The starting design was an 86-residue minibinder against an AraC family transcriptional regulator from Sapientia aquatica. It lay with its third helix along a largely nonpolar stretch of the target, while the first two helices added contacts at the edges. All structures and binding effects here were computed, so they may be mistaken.

Target sequence: MGAPMQTELKRMQTFRVAGLAVRTKNSDEFDPTKAQIPNLWNAVFTTKALEKIPNQPVSKAVYAVYSHYESDASGEYDLTVGALIDEPSSEFRYVDICPGDYLVFQARGELPAALIQTWGKIWAYFVQRPELVRSFQTDFEHYVGAQAVDVYIGITSNT

Starting binder sequence: DEEDELDKFLRRLIKRFLKRVRRVYKKNGSKKSKKFPSLDEETIFRQLKKIAKENKGKSKEQLKQLYRLAERYYYIQFLLDERFNQ

Predicted starting complex, target first:
Amino acid sequence: MGAPMQTELKRMQTFRVAGLAVRTKNSDEFDPTKAQIPNLWNAVFTTKALEKIPNQPVSKAVYAVYSHYESDASGEYDLTVGALIDEPSSEFRYVDICPGDYLVFQARGELPAALIQTWGKIWAYFVQRPELVRSFQTDFEHYVGAQAVDVYIGITSNT
Amino acid sequence: DEEDELDKFLRRLIKRFLKRVRRVYKKNGSKKSKKFPSLDEETIFRQLKKIAKENKGKSKEQLKQLYRLAERYYYIQFLLDERFNQ
Repeated sequence: MGAPMQTELKRMQTFRVAGLAVRTKNSDEFDPTKAQIPNLWNAVFTTKALEKIPNQPVSKAVYAVYSHYESDASGEYDLTVGALIDEPSSEFRYVDICPGDYLVFQARGELPAALIQTWGKIWAYFVQRPELVRSFQTDFEHYVGAQAVDVYIGITSNT
Repeated sequence: DEEDELDKFLRRLIKRFLKRVRRVYKKNGSKKSKKFPSLDEETIFRQLKKIAKENKGKSKEQLKQLYRLAERYYYIQFLLDERFNQ
């Protein structure tokens, strides 16, 4: 058995991310003729969307928020890529992070390789711990720097 | 020769990713993020081979999906490097 996966349980309050969004599903994303997520990220940068979001915070953090799950990871969901916004905006799509409990997985090391591996480890973590149930409300990647990303996975509680 | 096929697949994947990155740089008109284009073809190839080693035992289809995911995140990483290093 290898070194245990480092994780942290965090209670999160709601916050809002504004940006560009698509609705997709993983089976489409693994088909290069149907994949939308790469085009979403490209649009975020080529249109300068992050610079146009009003009330942009001092940090340059980027959020990728998975939301509005049809069911679980196999169904449709929304992905919003954007920045934290303090005040409402009529010009940008937005998503509110569901308040509640999250498991936080830190991807550190050679990015993006470490992030790719972190996603694989997240799946294994939940398989090994069936008492932990993903909520499929909101999950997100928090890019705090070019070499630092945290993955937040929403969970439910039986208590 | 399964290892040669994987290497050829990975090299094609990397070339496609770098081509897309070059298009983004052209559209943005920026040359200033050059300080940290640390993701050249050989570096990415080494990293992907390490990922393949750590995922030995996955089916051929699972590995292809993993590499599709990797292409996404390498592209994202390059975009993020530009944002965070401007």

The first design changed the binder's Leu80 to Phe. This third-helix leucine sat against the target's Trp41, Val62 and Tyr143. The mutation was predicted to diminish binding sharply. The binder could no longer be placed reliably, perhaps because a rigid ring fitted poorly among those side chains.

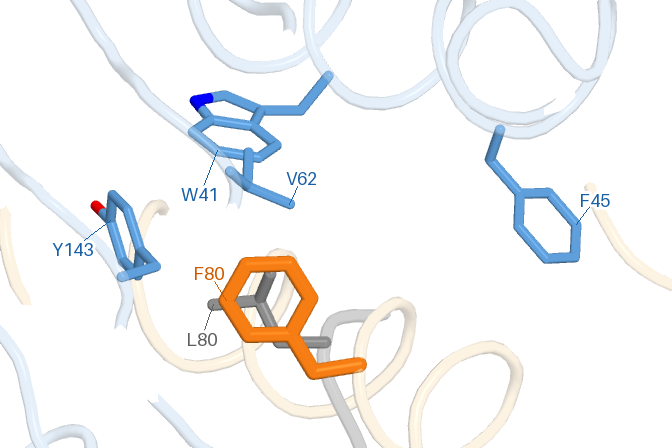
Leu80 to Phe, with the old side chain gray, the new one orange, and target residues Trp41, Phe45, Val62 and Tyr143 blue. Here and below, any dashes link polar atoms that lie close in one sampled model; a bond that most other predictions lack is treated as absent in the text.

Next came Leu80 to Tyr together with Ile76 to Val, one turn away, where the isoleucine also touched the target's Trp41 and Tyr143. This was expected to be a much weaker binder. Its placement was again uncertain, consistent with a ring being unwelcome at 80, though the smaller valine may have contributed.

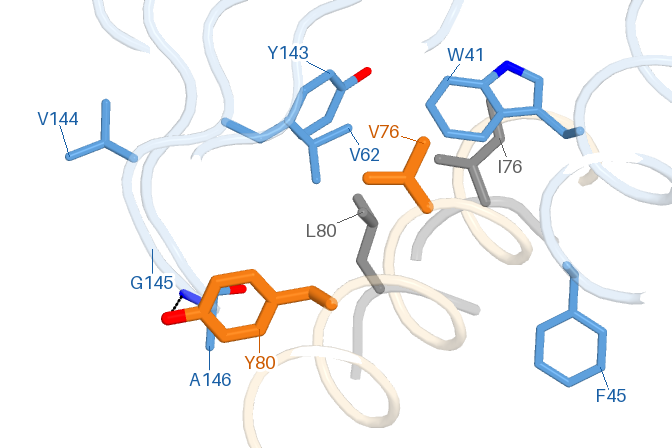
Leu80 to Tyr and Ile76 to Val near target Trp41, Val62 and Tyr143.

In the second helix, Glu54 to Lys replaced a hydrogen-bond partner of the target's Gln117. It was expected to hurt. The lysine found no lasting partner, and the binder's Tyr73 lost its hydrogen bonds to target Trp119 and Glu141, suggesting that the glutamate helped hold the wider interface in position.

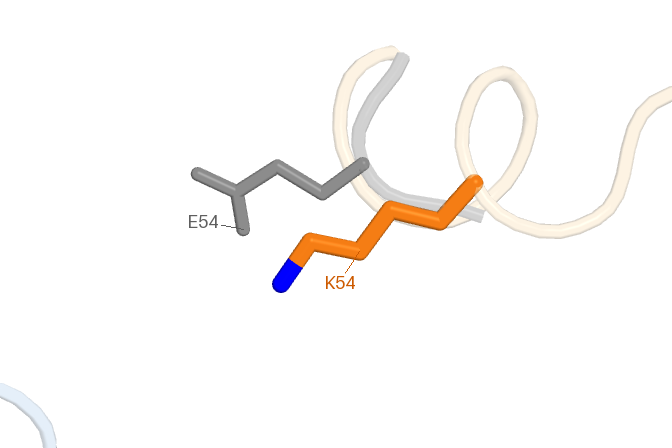
Glu54 to Lys, with the old binder laid onto the new pose and no target residue near enough to draw.

Glu54 to Ser was then paired with Arg20 to Gln, whose first-helix arginine hydrogen-bonded to the target's Asn39. Predicted binding diminished greatly. Neither shorter side chain kept a steady hold on the target, and binder Tyr73 came away from Trp119. Giving up two polar links at once was a plausible cause.

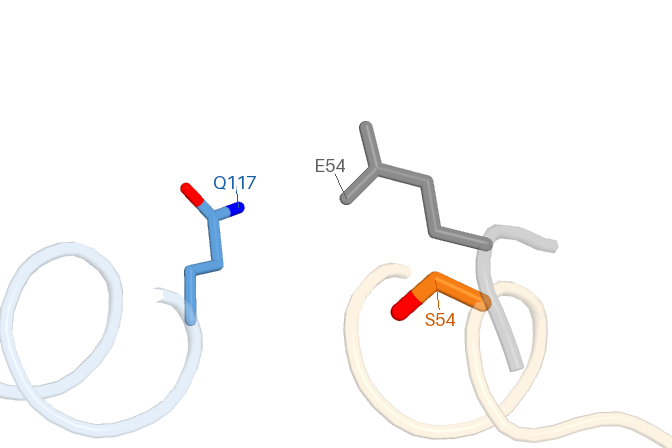
Glu54 to Ser beside target Gln117.

Another design combined Glu54 to Ser with Arg68 to Trp, at a third-helix position that rested on the target's Pro32. The result was expected to be a weaker binder. The tryptophan reached target Glu29, Phe30, Ala35 and Pro38 and hydrogen-bonded to the Glu29 backbone, but the Gln117 bond was gone. Either mutation could have been responsible.

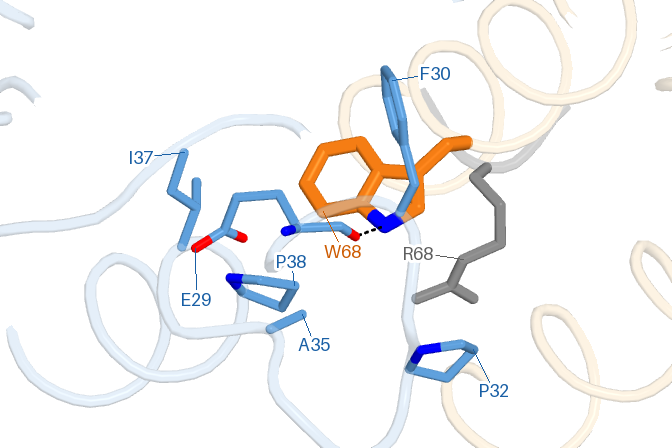
Arg68 to Trp among target Glu29, Phe30, Pro32, Ala35 and Pro38.

Gln47 to Lys and Phe84 to Leu were tested together. The glutamine, in the second helix, touched the target's Ala113, while the phenylalanine, at the end of the third, spread across Lys60 to Val62 and Tyr143 to Ala146. The pair was expected to hurt badly. No dependable binding arrangement emerged. Leucine probably could not cover the same surface, although the new charge was another suspect.

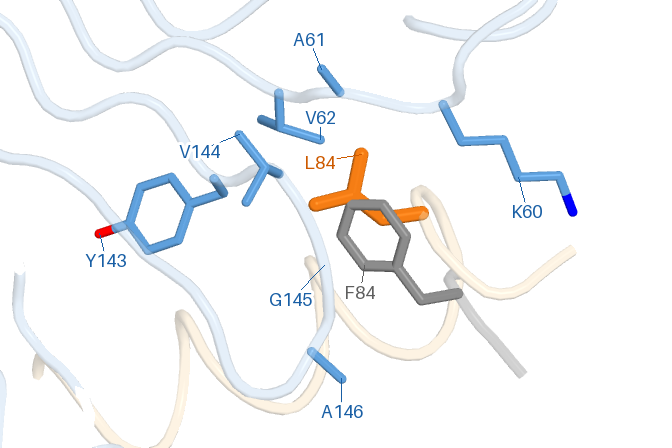
Phe84 to Leu, with the variant laid onto the earlier pose, near target Lys60, Val62 and Tyr143 to Ala146.

Leu66 to Val altered a third-helix residue that only grazed the target's Ile116. It was predicted to diminish binding severely. Valine grazed Ile116 too, so the local contacts explained little. Elsewhere, binder Glu54 and Tyr73 lost contacts. Valine's branched side chain suits helices less well than leucine's and may have disturbed the binder's own packing.

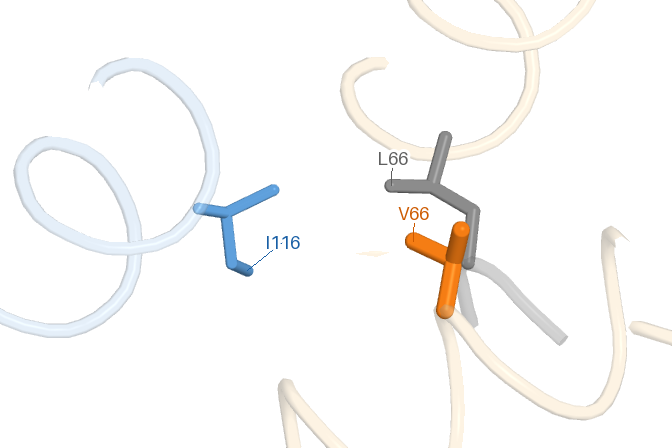
Leu66 to Val next to target Ile116.

Phe84 to Gln, at that broad contact ending the third helix, came with Asn28 to Gln, where the first helix brushed the target's Phe45, Thr46 and Lys48. A far weaker binder was expected. The model could not settle on a placement. Losing the ring seemed likelier to matter than lengthening a marginal asparagine, but the two were not separated.

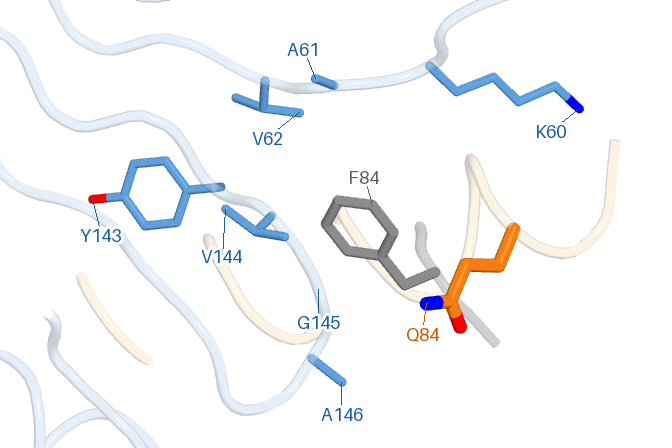
Phe84 to Gln near target Lys60, Val62 and Tyr143 to Ala146.

Arg68 to Tyr revisited the residue lying on the target's Pro32. On its own, this mutation was expected to hurt. The tyrosine kept Pro32 and added Phe30, yet the binder's Gln77 slipped off target Leu111 and Pro112. As with tryptophan, a ring here may have gained local contact at the expense of seating farther along the helix.

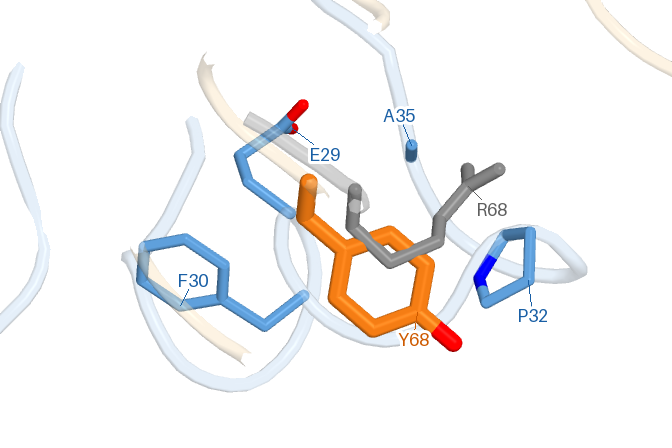
Arg68 to Tyr beside target Glu29, Phe30, Pro32 and Ala35.

Glu54 to Asn shortened the partner of target Gln117, and Asp81 to Trp enlarged a third-helix residue that skimmed Ala146. Together they were predicted to diminish binding. Both new side chains made only glancing contact, so the tryptophan apparently offered nothing to offset the missing hydrogen bond.

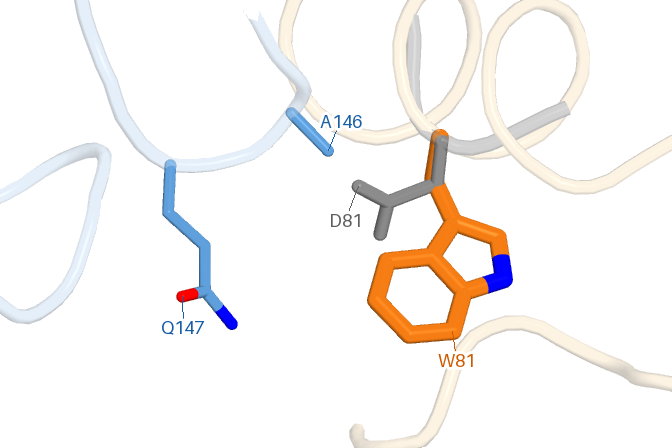
Asp81 to Trp near target Ala146 and Gln147.

Gln77 to Phe changed a third-helix residue that touched the target's Leu111 and Pro112 and hydrogen-bonded to the Ala146 backbone. It was predicted to boost binding, and this became the best design so far. The ring kept Leu111 and Pro112 and reached Leu115, Tyr143 and Val149, while binder Gln65 and Leu66 settled against target Trp123. Filling this greasy pocket was probably worth more than the lost hydrogen bond.

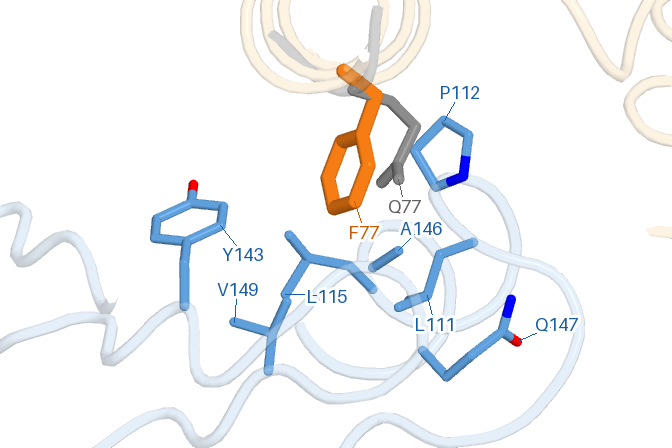
Gln77 to Phe among target Leu111, Pro112, Leu115, Tyr143 and Val149.

With Phe77 carried forward, Ile51 to Tyr was combined with Phe84 to Met. The second-helix isoleucine lay on the target's Ala113, Ile116 and Gln117, and the phenylalanine on Lys60 and Tyr143 to Ala146. This was expected to hurt a great deal. The binder shifted, leaving the tyrosine with just Ile116 and the methionine with just Val144. Both sites seemed to fit worse, so neither could take sole blame.

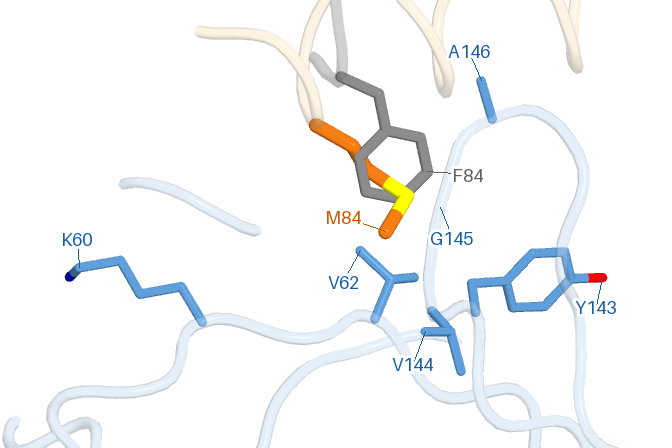
Phe84 to Met near target Lys60 and Tyr143 to Ala146.

Leu80 to Arg was also made on the Phe77 design, where the leucine met the target's Trp41, Phe45, Val62 and Tyr143. The variant was expected to be a weaker binder. Arginine retained only Phe45, and the binder's Phe77 lost target Leu115. A charged group was presumably a poor substitute in this nonpolar spot.

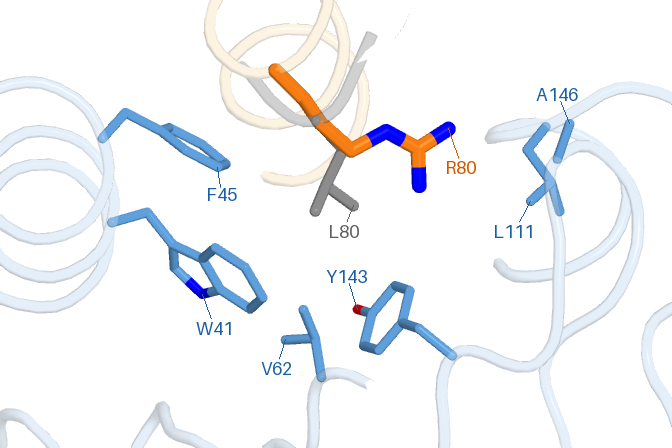
Leu80 to Arg among target Trp41, Phe45, Val62 and Tyr143.

Near the end of the third helix, Arg83 to Phe replaced a side chain that touched the target's Leu50, Lys60 and Val62 and hydrogen-bonded to the Lys60 backbone. Predicted binding was about unchanged, and the best design so far stood. The ring lay on Phe45 and Leu50 instead, apparently an even trade.

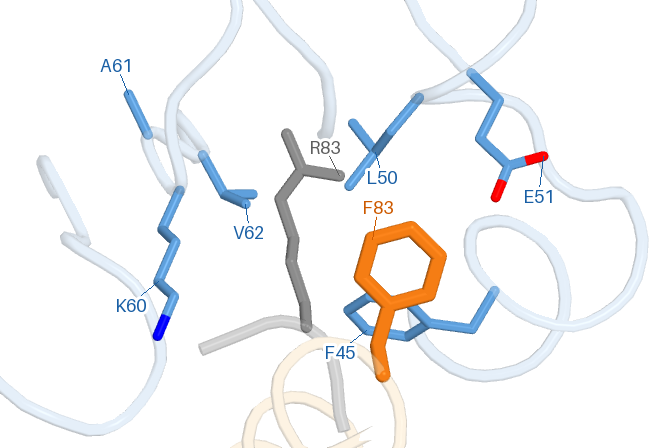
Arg83 to Phe near target Phe45, Leu50, Lys60 and Val62.

The same Arg83 to Phe was then joined by Asn55 to Val, at a binder loop position with no regular target contact. This combination was expected to help, and both mutations were kept in the best design so far. Phe83 leaned on target Phe45, while Val55 still stood clear. Since Phe83 alone had been neutral, the valine seemed to matter, possibly through the loop's shape, but the contacts did not show how and it was never tested alone.

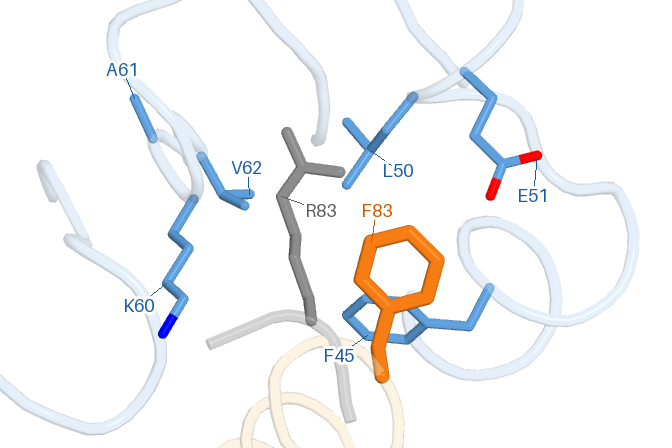
Arg83 to Phe beside target Phe45, Leu50 and Lys60.

On that background, Leu13 to Val trimmed a first-helix residue lying away from the interface. It was expected to make little difference and was not kept. The valine also stayed off the target, and new backbone hydrogen bonds from binder Arg68 to target Glu29 and Phe30 brought no evident gain.

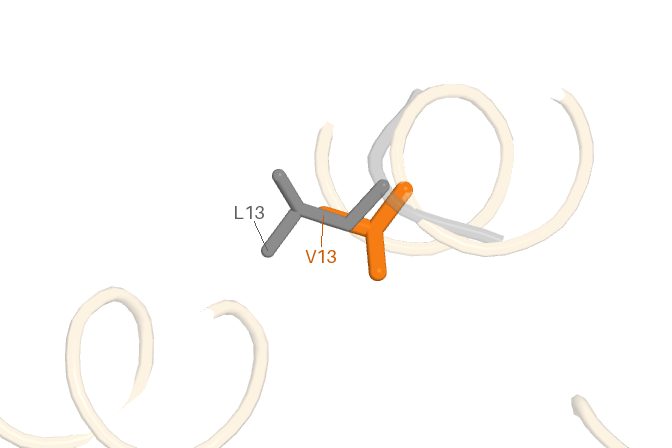
Leu13 to Val, with no target residue close enough to draw.

Leu80 to Arg was tried on this same background, where the leucine now touched the target's Phe45, Tyr143, Gly145 and Ala146. It was predicted to leave binding much the same, so leucine stayed. Arginine again held only Phe45, but binder Val55, Leu79 and Phe83 picked up contacts with target Gly120, Asn42 and Thr46, respectively. These may have compensated, making the cost of arginine depend on its surroundings.

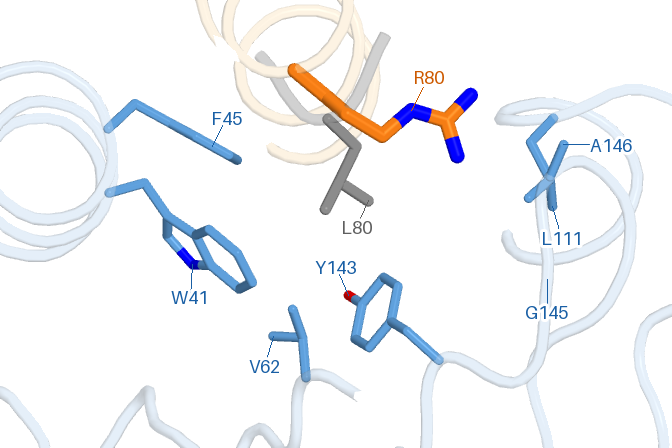
Leu80 to Arg near target Phe45, Tyr143, Gly145 and Ala146.

The best design overall carried Asn55 to Val, Gln77 to Phe and Arg83 to Phe. It was expected to be a much stronger binder than the start, with a confidently modelled interface.

Final binder sequence: DEEDELDKFLRRLIKRFLKRVRRVYKKNGSKKSKKFPSLDEETIFRQLKKIAKEVKGKSKEQLKQLYRLAERYYYIFFLLDEFFNQ

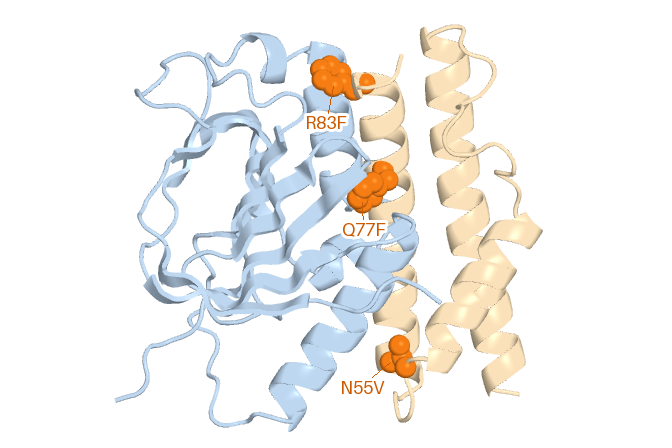
The final complex, with the target pale blue, the binder pale orange and the side chains that differ from the start as orange spheres.

For this target, the predictions favored a helix presenting a well-fitted hydrophobic face. The clearest gain came from phenylalanine at binder position 77, in the pocket lined by target Leu111, Pro112, Leu115, Tyr143 and Val149. Binder Ile76, Leu79 and Leu80 covered the neighboring aromatics, Trp41, Phe45 and Tyr143. Position 80 was best left as leucine, since rings fared very badly and arginine was at most neutral. Phe84 looked worth keeping, although all its replacements came with a second mutation, and Phe83 paid off only alongside Val55.

Around that core, the predictions favored Glu54 for its hydrogen bond to target Gln117, and leucine over valine at binder position 66, near target Ile116 and Trp123. Binder Tyr73 was never mutated, but its contacts with target Trp119 and Glu141 slipped in several designs expected to be weaker. Adding aromatic bulk at binder positions 51, 68 or 81 never came with a predicted gain. A ring seemed most useful where the target had a nonpolar pocket with room for it.